# Design review: a minibinder for an archaeal GON domain-containing protein

The target is a GON domain-containing protein from a Thermoprotei archaeon, and the sequence shown may be one domain of it. Its site combines a largely hydrophobic helical surface with a loop near the C-terminus. The binder has 70 residues. Nothing here is measured in a lab: every structure is predicted, and every outcome is judged from the computed interface.

Target sequence: MTLENQDDKLAGVCGLYCGNCIIYRIYHDNFTKAAEVLAKAFGIASEEIKCYGCRSSDSKSWSKDCYFKKCAEKRGIDFCYKCEKYPCPQLLEFANAAEHRKVIFENNQRIREVGLRKWLEEQDKKWRCPVCKGKVSFYNVRCPHCGNTLKI

Starting binder: NLSKKEKLKKMAKKFVKVFNELEEETGIGIDSEEDQERFFEFFTEIYGDKLSPEDREELKEFFKEFFKNR

The two are predicted to dock like this:
Amino acid sequence: MTLENQDDKLAGVCGLYCGNCIIYRIYHDNFTKAAEVLAKAFGIASEEIKCYGCRSSDSKSWSKDCYFKKCAEKRGIDFCYKCEKYPCPQLLEFANAAEHRKVIFENNQRIREVGLRKWLEEQDKKWRCPVCKGKVSFYNVRCPHCGNTLKI
Amino acid sequence: NLSKKEKLKKMAKKFVKVFNELEEETGIGIDSEEDQERFFEFFTEIYGDKLSPEDREELKEFFKEFFKNR
Repeated sequence: MTLENQDDKLAGVCGLYCGNCIIYRIYHDNFTKAAEVLAKAFGIASEEIKCYGCRSSDSKSWSKDCYFKKCAEKRGIDFCYKCEKYPCPQLLEFANAAEHRKVIFENNQRIREVGLRKWLEEQDKKWRCPVCKGKVSFYNVRCPHCGNTLKI
Repeated sequence: NLSKKEKLKKMAKKFVKVFNELEEETGIGIDSEEDQERFFEFFTEIYGDKLSPEDREELKEFFKEFFKNR
């Protein structure tokens, strides 16, 4: 199953890309000051600001309580777009709740067209600083690695 | 000691300060009003669960003002 290797962990069941998620970037790029700020805001320990991706079964991952992850697991599917009810009301509400989520349906369509591995390659290239190639999040307006202004 | 209005201003400045600290390290930004509203809603769920609708709206106006001038 291609969803078992580490690259596949970056493809959310709902169609989000974990590689550009701010929580994922904070944890994997070791932005410990940002982790402390968010932990204080959430009232939790900074060690709890961690994410292993949507496909992880680790109970310590940020993704542990995701409705769509649990729904897909219960239904025996690996993507929401494979559900007969897709796009369901819950997914539509989730997608419209934040700017970074509005690409869910475009992403799911692209995955269907080119396959998961090709889509992951496209996302990896898209969410990198054009100057230093460091990974960036959806909300980045400046590369945290080199300071370059971003257009993403 | 502080008036209600001054307490709301102080809270709004705290929201902006927290965001600036995140931006400094991570390079994140929120240029659209929609994203600004999302971050405001996020912070009020953490800090503002006892705010009246009127106080929440006034807090939002202070947040937008201070964020614009940060």

Initially, the binder's helix 1 lies across target Phe31, Lys33, Ala34, Val37 and Leu38. The binder loop that follows hydrogen-bonds along target residues 139 to 142, and binder Ile46, beyond helix 2, rests on target Phe42. Each candidate edits the binder and is compared with the parent sequence, meaning the best design so far.

## The loop after helix 1

The candidate I28L/G29S is predicted to underperform the parent sequence. In the parent's loop, Ile28 packs against target Ile22 and Tyr139, and Gly29 makes a backbone hydrogen bond with that tyrosine. The edited binder has no reliable placement. Altered branching at 28 or reduced flexibility at 29 could be responsible.

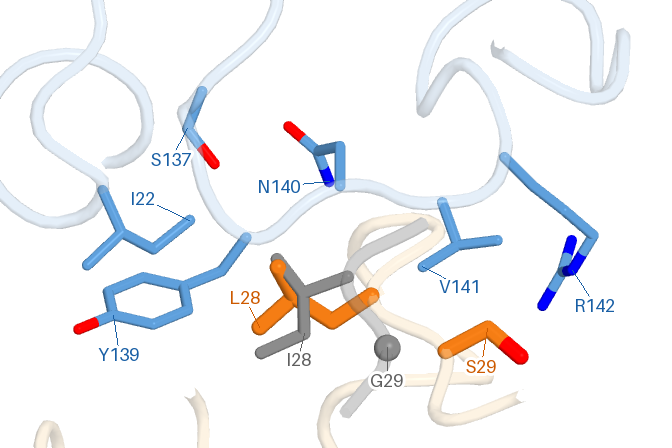
I28L/G29S near target Ile22 and Tyr139, with old side chains gray, new ones orange and target residues blue. Only one of the repeated predictions is pictured each time, with dashes for its possible hydrogen bonds; the text follows the consensus of the predictions, so the two can differ.

The sequence containing G29W/R38V is expected to bind more loosely. It puts a bulky ring at the binder's hydrogen-bonding glycine and replaces Arg38, which has no consistent target contact, with valine, a poor helix former. The resulting complex is too uncertain to assign blame.

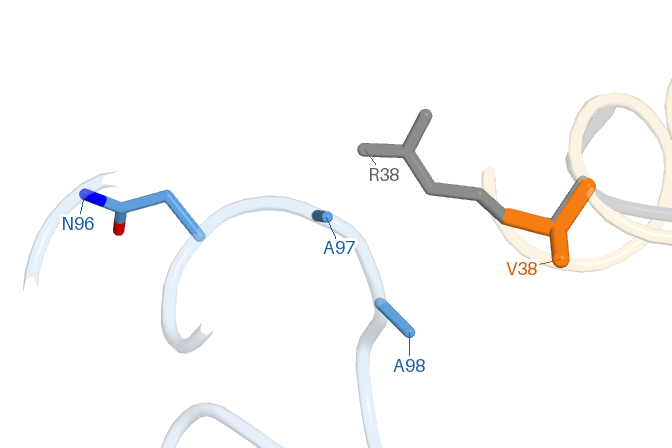
R38V laid onto the parent's pose, near target Asn96, Ala97 and Ala98.

In predicted binding, D31E is neither a gain nor a loss. The binder's loop Asp31 only grazes target Val141, while the longer glutamate lies against it. A small contact from a charged side chain apparently adds little.

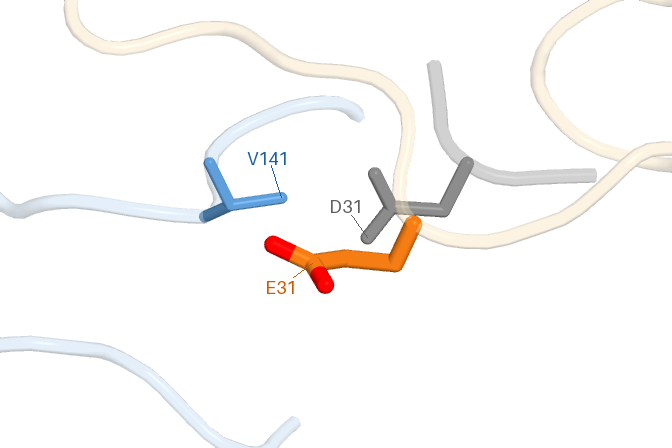
D31E beside target Val141.

## The hydrophobic surface and its neighboring loop

As for T26V/Y47F, the binder is predicted to bind about as well as before. At the end of helix 1, Val26 keeps threonine's contact with target Phe31 and its backbone bond to target Asn140. Binder Phe47 settles against target Ala41 and Phe42, where tyrosine only brushed the alanine. Binder Glu23 gains a salt bridge to target Arg142, but Gly29 and Glu25 each lose a hydrogen bond, so the changes may cancel.

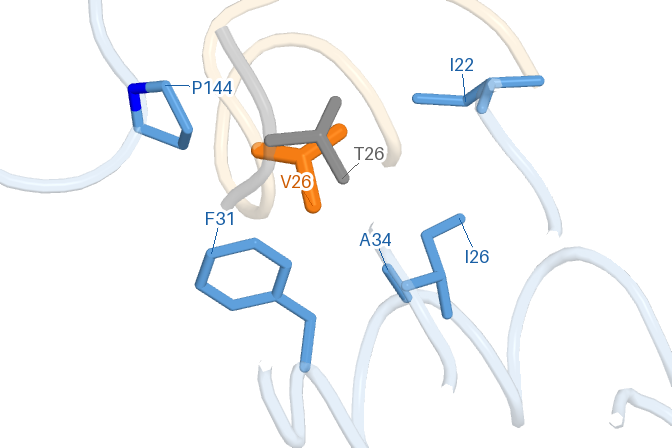
T26V among target Ile22, Ile26, Phe31 and Ala34.

D31W/F42L/I46L weakens predicted binding and leaves no dependable model of the complex. In the parent, binder Asp31 is marginal, binder Phe42 in helix 2 makes no regular target contact, and binder Ile46 leans on the target's Phe42. These contacts do not identify the damaging edit.

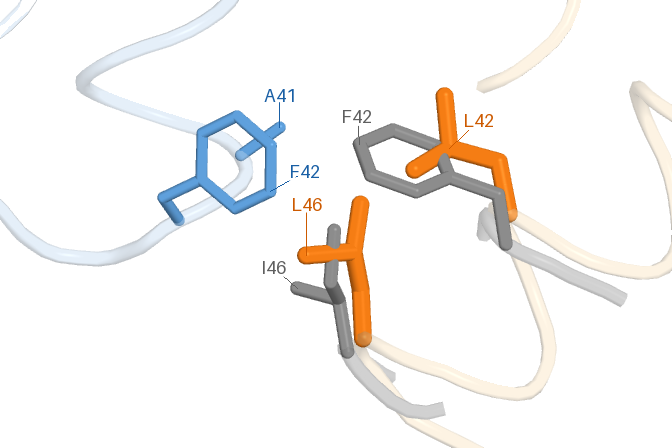
F42L/I46L laid onto the parent's pose, near target Ala41 and Phe42.

The candidate T26W/G29V/I46W is computed to match the parent sequence. Binder Trp26 spreads over a much wider area, including target Ile22, Ile26, Phe31 and Pro144, and binder Trp46 reaches target Ile44 and Trp62. Binder Val29 contacts target Val141 and Arg142 instead of bonding to Tyr139, while binder Gly27 loses its bond to target Asn140. Extra packing may be offsetting lost hydrogen bonds. Glycine at 29 is evidently replaceable in this combination.

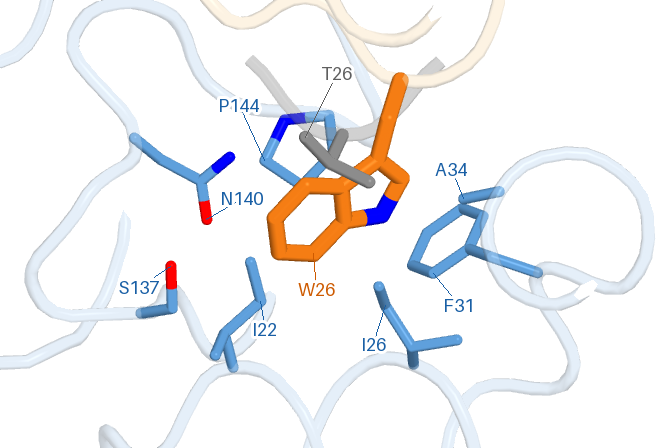
T26W among target Ile22, Ile26, Phe31, Asn140 and Pro144.

The sequence containing E24F/E25N is predicted to bind less tightly, with no trustworthy bound arrangement. In helix 1 of the parent, Glu24 hardly reaches target Lys33, but Glu25 packs against target Phe31 and Lys33 and hydrogen-bonds to the backbone of Lys33 and Ala34. Asparagine may be too short for that role, and both edits remove negative charge near a lysine.

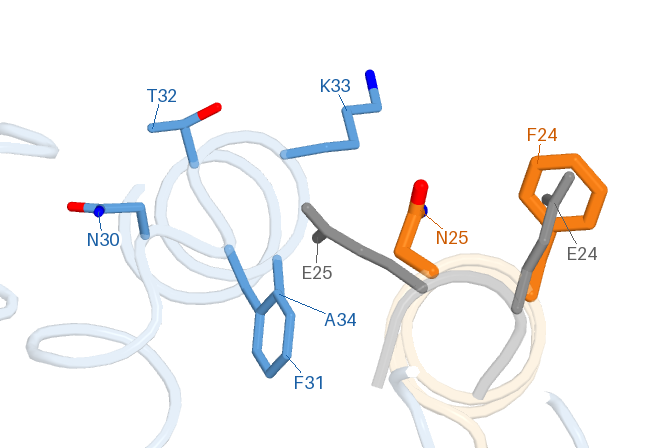
E24F/E25N beside target Phe31, Lys33 and Ala34.

In modelled binding, F42S is a step backward, and the binder's placement again becomes uncertain. Binder Phe42 has no persistent target contact in the parent, so direct contacts do not explain this. The ring may support the binder's own fold, which would also fit the earlier loss involving F42L.

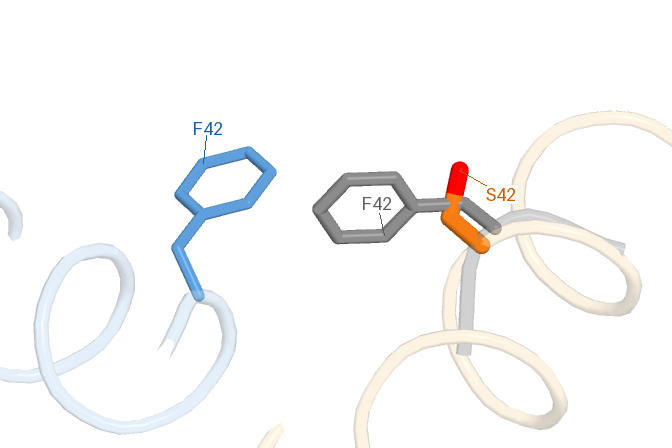
F42S laid onto the parent's pose, near the target's Phe42.

With I28V, the binder is expected to bind about as well as before. Valine keeps the loop's contacts with target Ile22 and Tyr139, suggesting that a slightly smaller beta-branched side chain suffices.

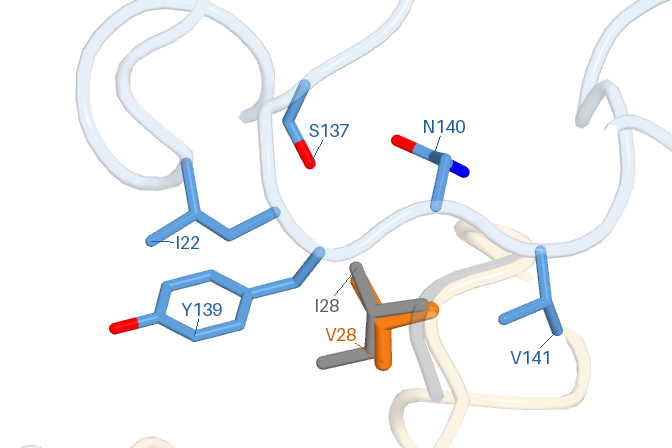
I28V beside target Ile22 and Tyr139.

T26I improves predicted binding and is carried into the parent sequence. Isoleucine retains the contact with target Phe31 and the backbone bond to target Asn140, and adds packing against target Ile26 and Ala34. It plausibly fills this nonpolar recess more fully than threonine or valine, with less disturbance than tryptophan. Binder Glu23 also pairs with target Arg142, and binder Arg38 reaches target Glu99. The gain comes despite lost hydrogen bonds from binder Glu25 to target Ala34 and from binder Gly29 to target Tyr139.

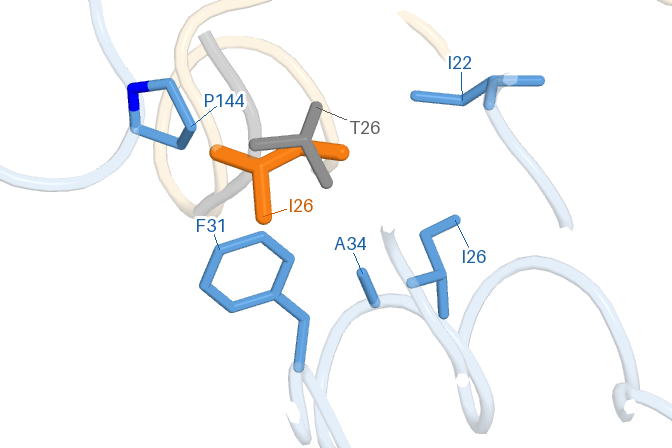
T26I among target Ile22, Ile26, Phe31 and Ala34.

## Helix 2 and its surroundings

The candidate V18A/R38N/Y47F is predicted to outperform the parent sequence, and all three edits are kept. Binder Arg38 lay across target Glu99, Phe138 and Tyr139 and bonded to the Phe138 backbone. Asparagine stays against Phe138 and uses its own backbone to bond to Tyr139. In helix 1, Ala18 loosens valine's contact with target Ala41, while binder Phe47 has no lasting target contact. Binder Gly29 regains its bond, and binder Phe42 now meets target Ile23 and Phe42. Smaller side chains may let the binder seat differently, but no single edit can be credited.

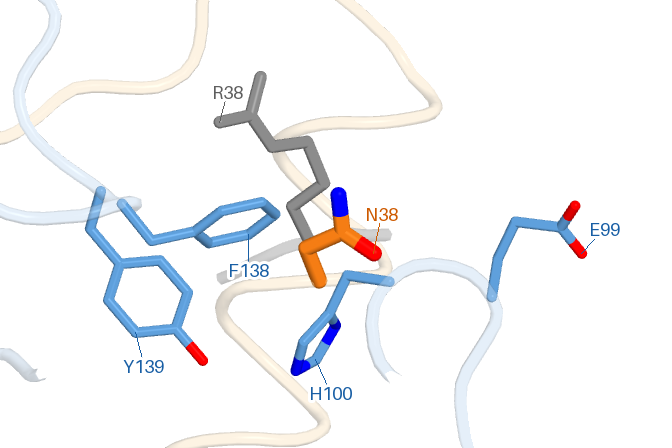
R38N near target Glu99, His100, Phe138 and Tyr139.

The sequence containing F43Y is expected to bind more loosely. Both rings at this helix 2 position contact the target's Phe42, but with tyrosine the binder's Phe42 loses its hold on that residue, although binder Ile46 gains target Trp62. The hydroxyl may be unwelcome in this hydrophobic cluster.

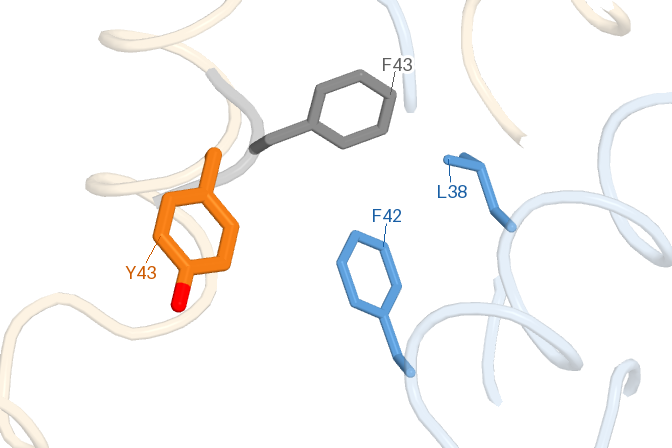
F43Y beside target Leu38 and Phe42.

In computed binding, E34K/D35R/F43L is neither a gain nor a loss. Binder Lys34 forms a salt bridge with target Glu99, which glutamate scarcely reached. Binder Arg35 bonds to the backbone of target Phe138 and Tyr139, where aspartate had no stable contact. Binder Leu43 largely withdraws from target Phe42, so polar gains may be balancing weaker packing.

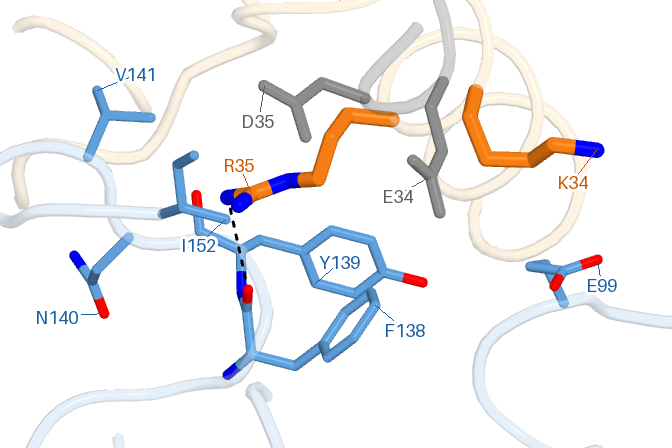
E34K/D35R near target Glu99, Phe138 and Tyr139.

As for D35R/F39M, predicted binding stays about the same. Binder Arg35 again bonds to the target's Phe138 backbone, and Met39 takes over phenylalanine's packing against target Tyr139. The new bond brings no evident benefit, perhaps because it competes with water.

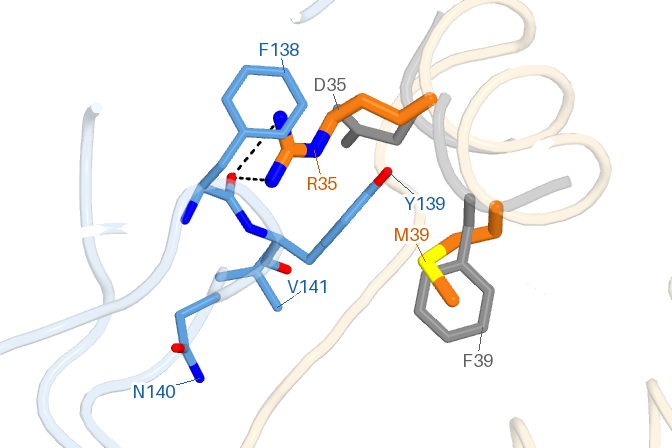
D35R/F39M beside target Phe138 and Tyr139.

I28A/D35R weakens modelled binding. Binder Arg35 makes the same bond and Ala28 still touches target Tyr139, but binder Gly27 loses its backbone bond to target Asn140. Since both earlier candidates with D35R were neutral, suspicion falls on the alanine.

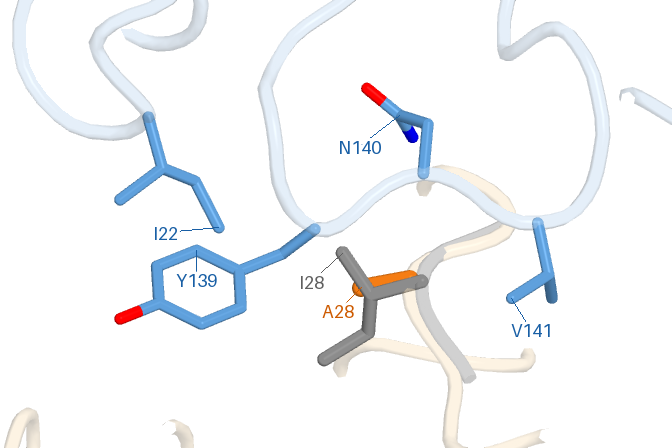
I28A near target Ile22, Tyr139 and Asn140.

The candidate N38D/F39M is predicted to outperform the parent sequence and replaces it. Binder Asp38 leaves target Phe138 and nestles against target Ala98, Glu99, His100 and Tyr139. It hydrogen-bonds to the backbone of Glu99 and His100, and also to the His100 and Tyr139 side chains. A short carboxylate is well suited to such clustered hydrogen-bond donors. Binder Met39 stays on target Tyr139, binder Glu41 gains a salt bridge to target Arg101, and binder Phe43 leaves target Phe42. The new network points to aspartate as the likelier contributor, though it is not tested without methionine.

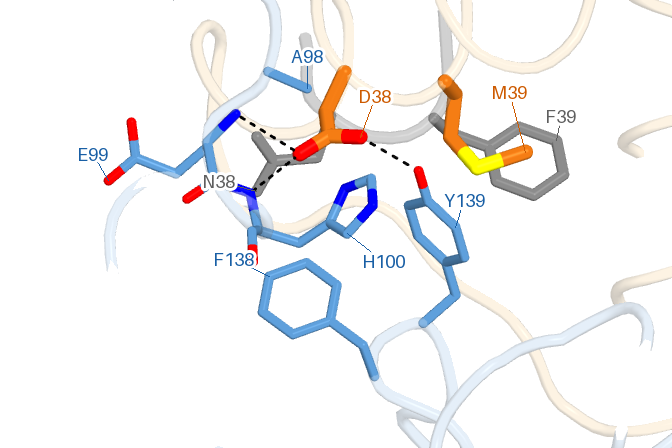
N38D/F39M among target Ala98, Glu99, His100, Phe138 and Tyr139.

## The loop and the interface margins

The sequence containing I28A alone is expected to bind more loosely. Alanine preserves the contact with target Tyr139, yet binder Gly27 again loses its bond to target Asn140. Given that valine was tolerated, a branched side chain at 28 probably helps hold the loop in its bonding shape.

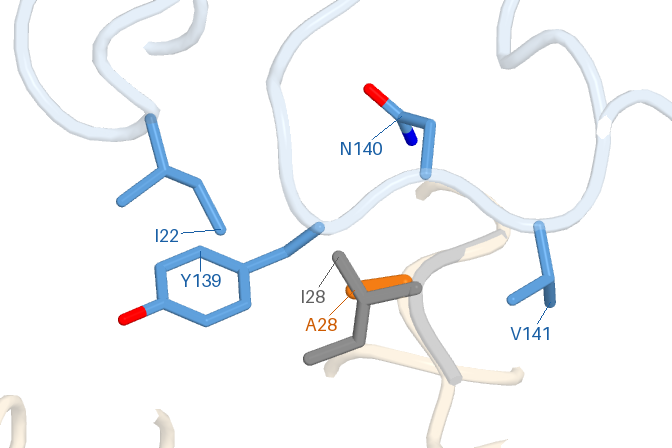
I28A beside target Tyr139, Asn140 and Val141.

In predicted binding, I26V/E34F/E45D is level with the parent sequence. Binder Val26 keeps target Phe31 and Asn140 but gives up target Ile26 and Ala34. In helix 2, Phe34 loses glutamate's contact with target Glu99, and the shorter Asp45 loses the salt bridge to target Arg101. The links from binder Asp38 to the target's His100 side chain and from binder Glu41 to target Arg101 also disappear. The contacts do not explain why these losses are tolerated.

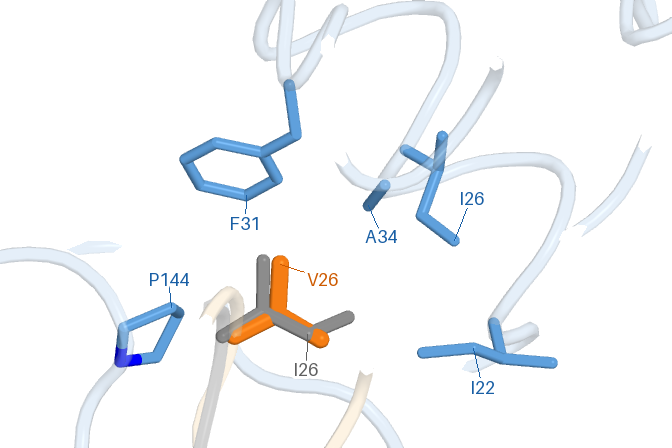
I26V among target Ile22, Ile26, Phe31 and Ala34.

With K14F, the binder is predicted to bind worse. In helix 1, Lys14 rests on target Ala41, and phenylalanine adds contact with target Lys40. Farther away, binder Asp38 stops packing against target His100. The ring may nudge the binder out of position, though that connection is uncertain.

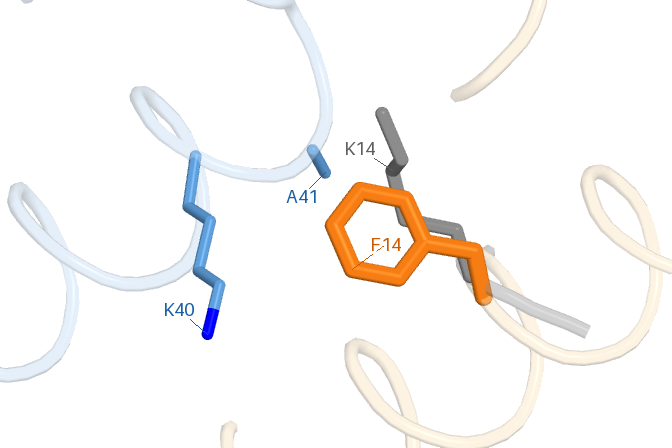
K14F beside target Lys40 and Ala41.

## What this target wants

The best design comes from the N38D/F39M candidate and differs from the start by V18A/T26I/R38D/F39M/Y47F. Its interface is modelled with confidence, and its predicted binding is far better than the starting binder's.

Final binder: NLSKKEKLKKMAKKFVKAFNELEEEIGIGIDSEEDQEDMFEFFTEIFGDKLSPEDREELKEFFKEFFKNR

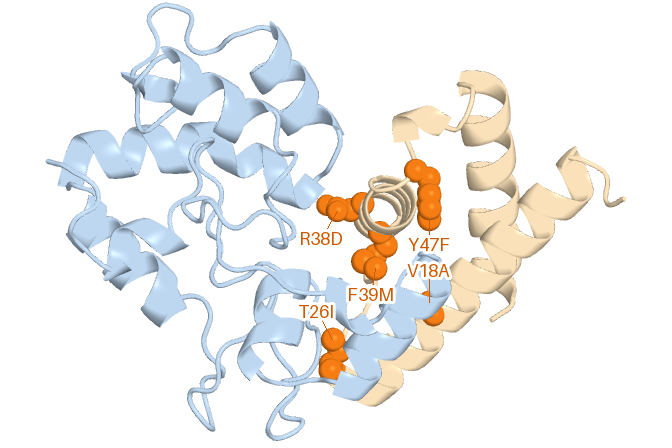
The final complex, with the target pale blue, the binder pale orange and side chains that differ from the start as orange spheres.

The predictions favor a medium-sized hydrophobic side chain at binder position 26, against target Ile26, Phe31 and Ala34. Isoleucine is the only single edit to give a gain, although valine and tryptophan are tolerated in combinations. Binder Leu22 continues this surface over target Val37 and Leu38. Binder Phe42 covers target Ile22, Ile23, Leu38 and Phe42 and is best kept aromatic, with binder Ile46 alongside on target Phe42 and Ile44.

They also favor a binder loop that hydrogen-bonds through its backbone to target residues 139 to 142, with glycines at 27 and 29 as the safest choice and isoleucine or valine at 28. On helix 2, the preferred arrangement is Asp38 against target Glu99, His100 and Tyr139, accompanied by Met39. Binder Glu41 and Glu45 pair with target Arg101, but those salt bridges appear dispensable.

The models argue against alanine at binder position 28, serine at 42, tyrosine at 43 and phenylalanine at 14, each unfavorable alone. They also call for caution in replacing binder Glu24 and Glu25 together. Added contacts at binder positions 31, 34 and 35 bring no clear gain, so the predictions favor a well-seated loop and fitted hydrophobic side chains over simply touching more of the target.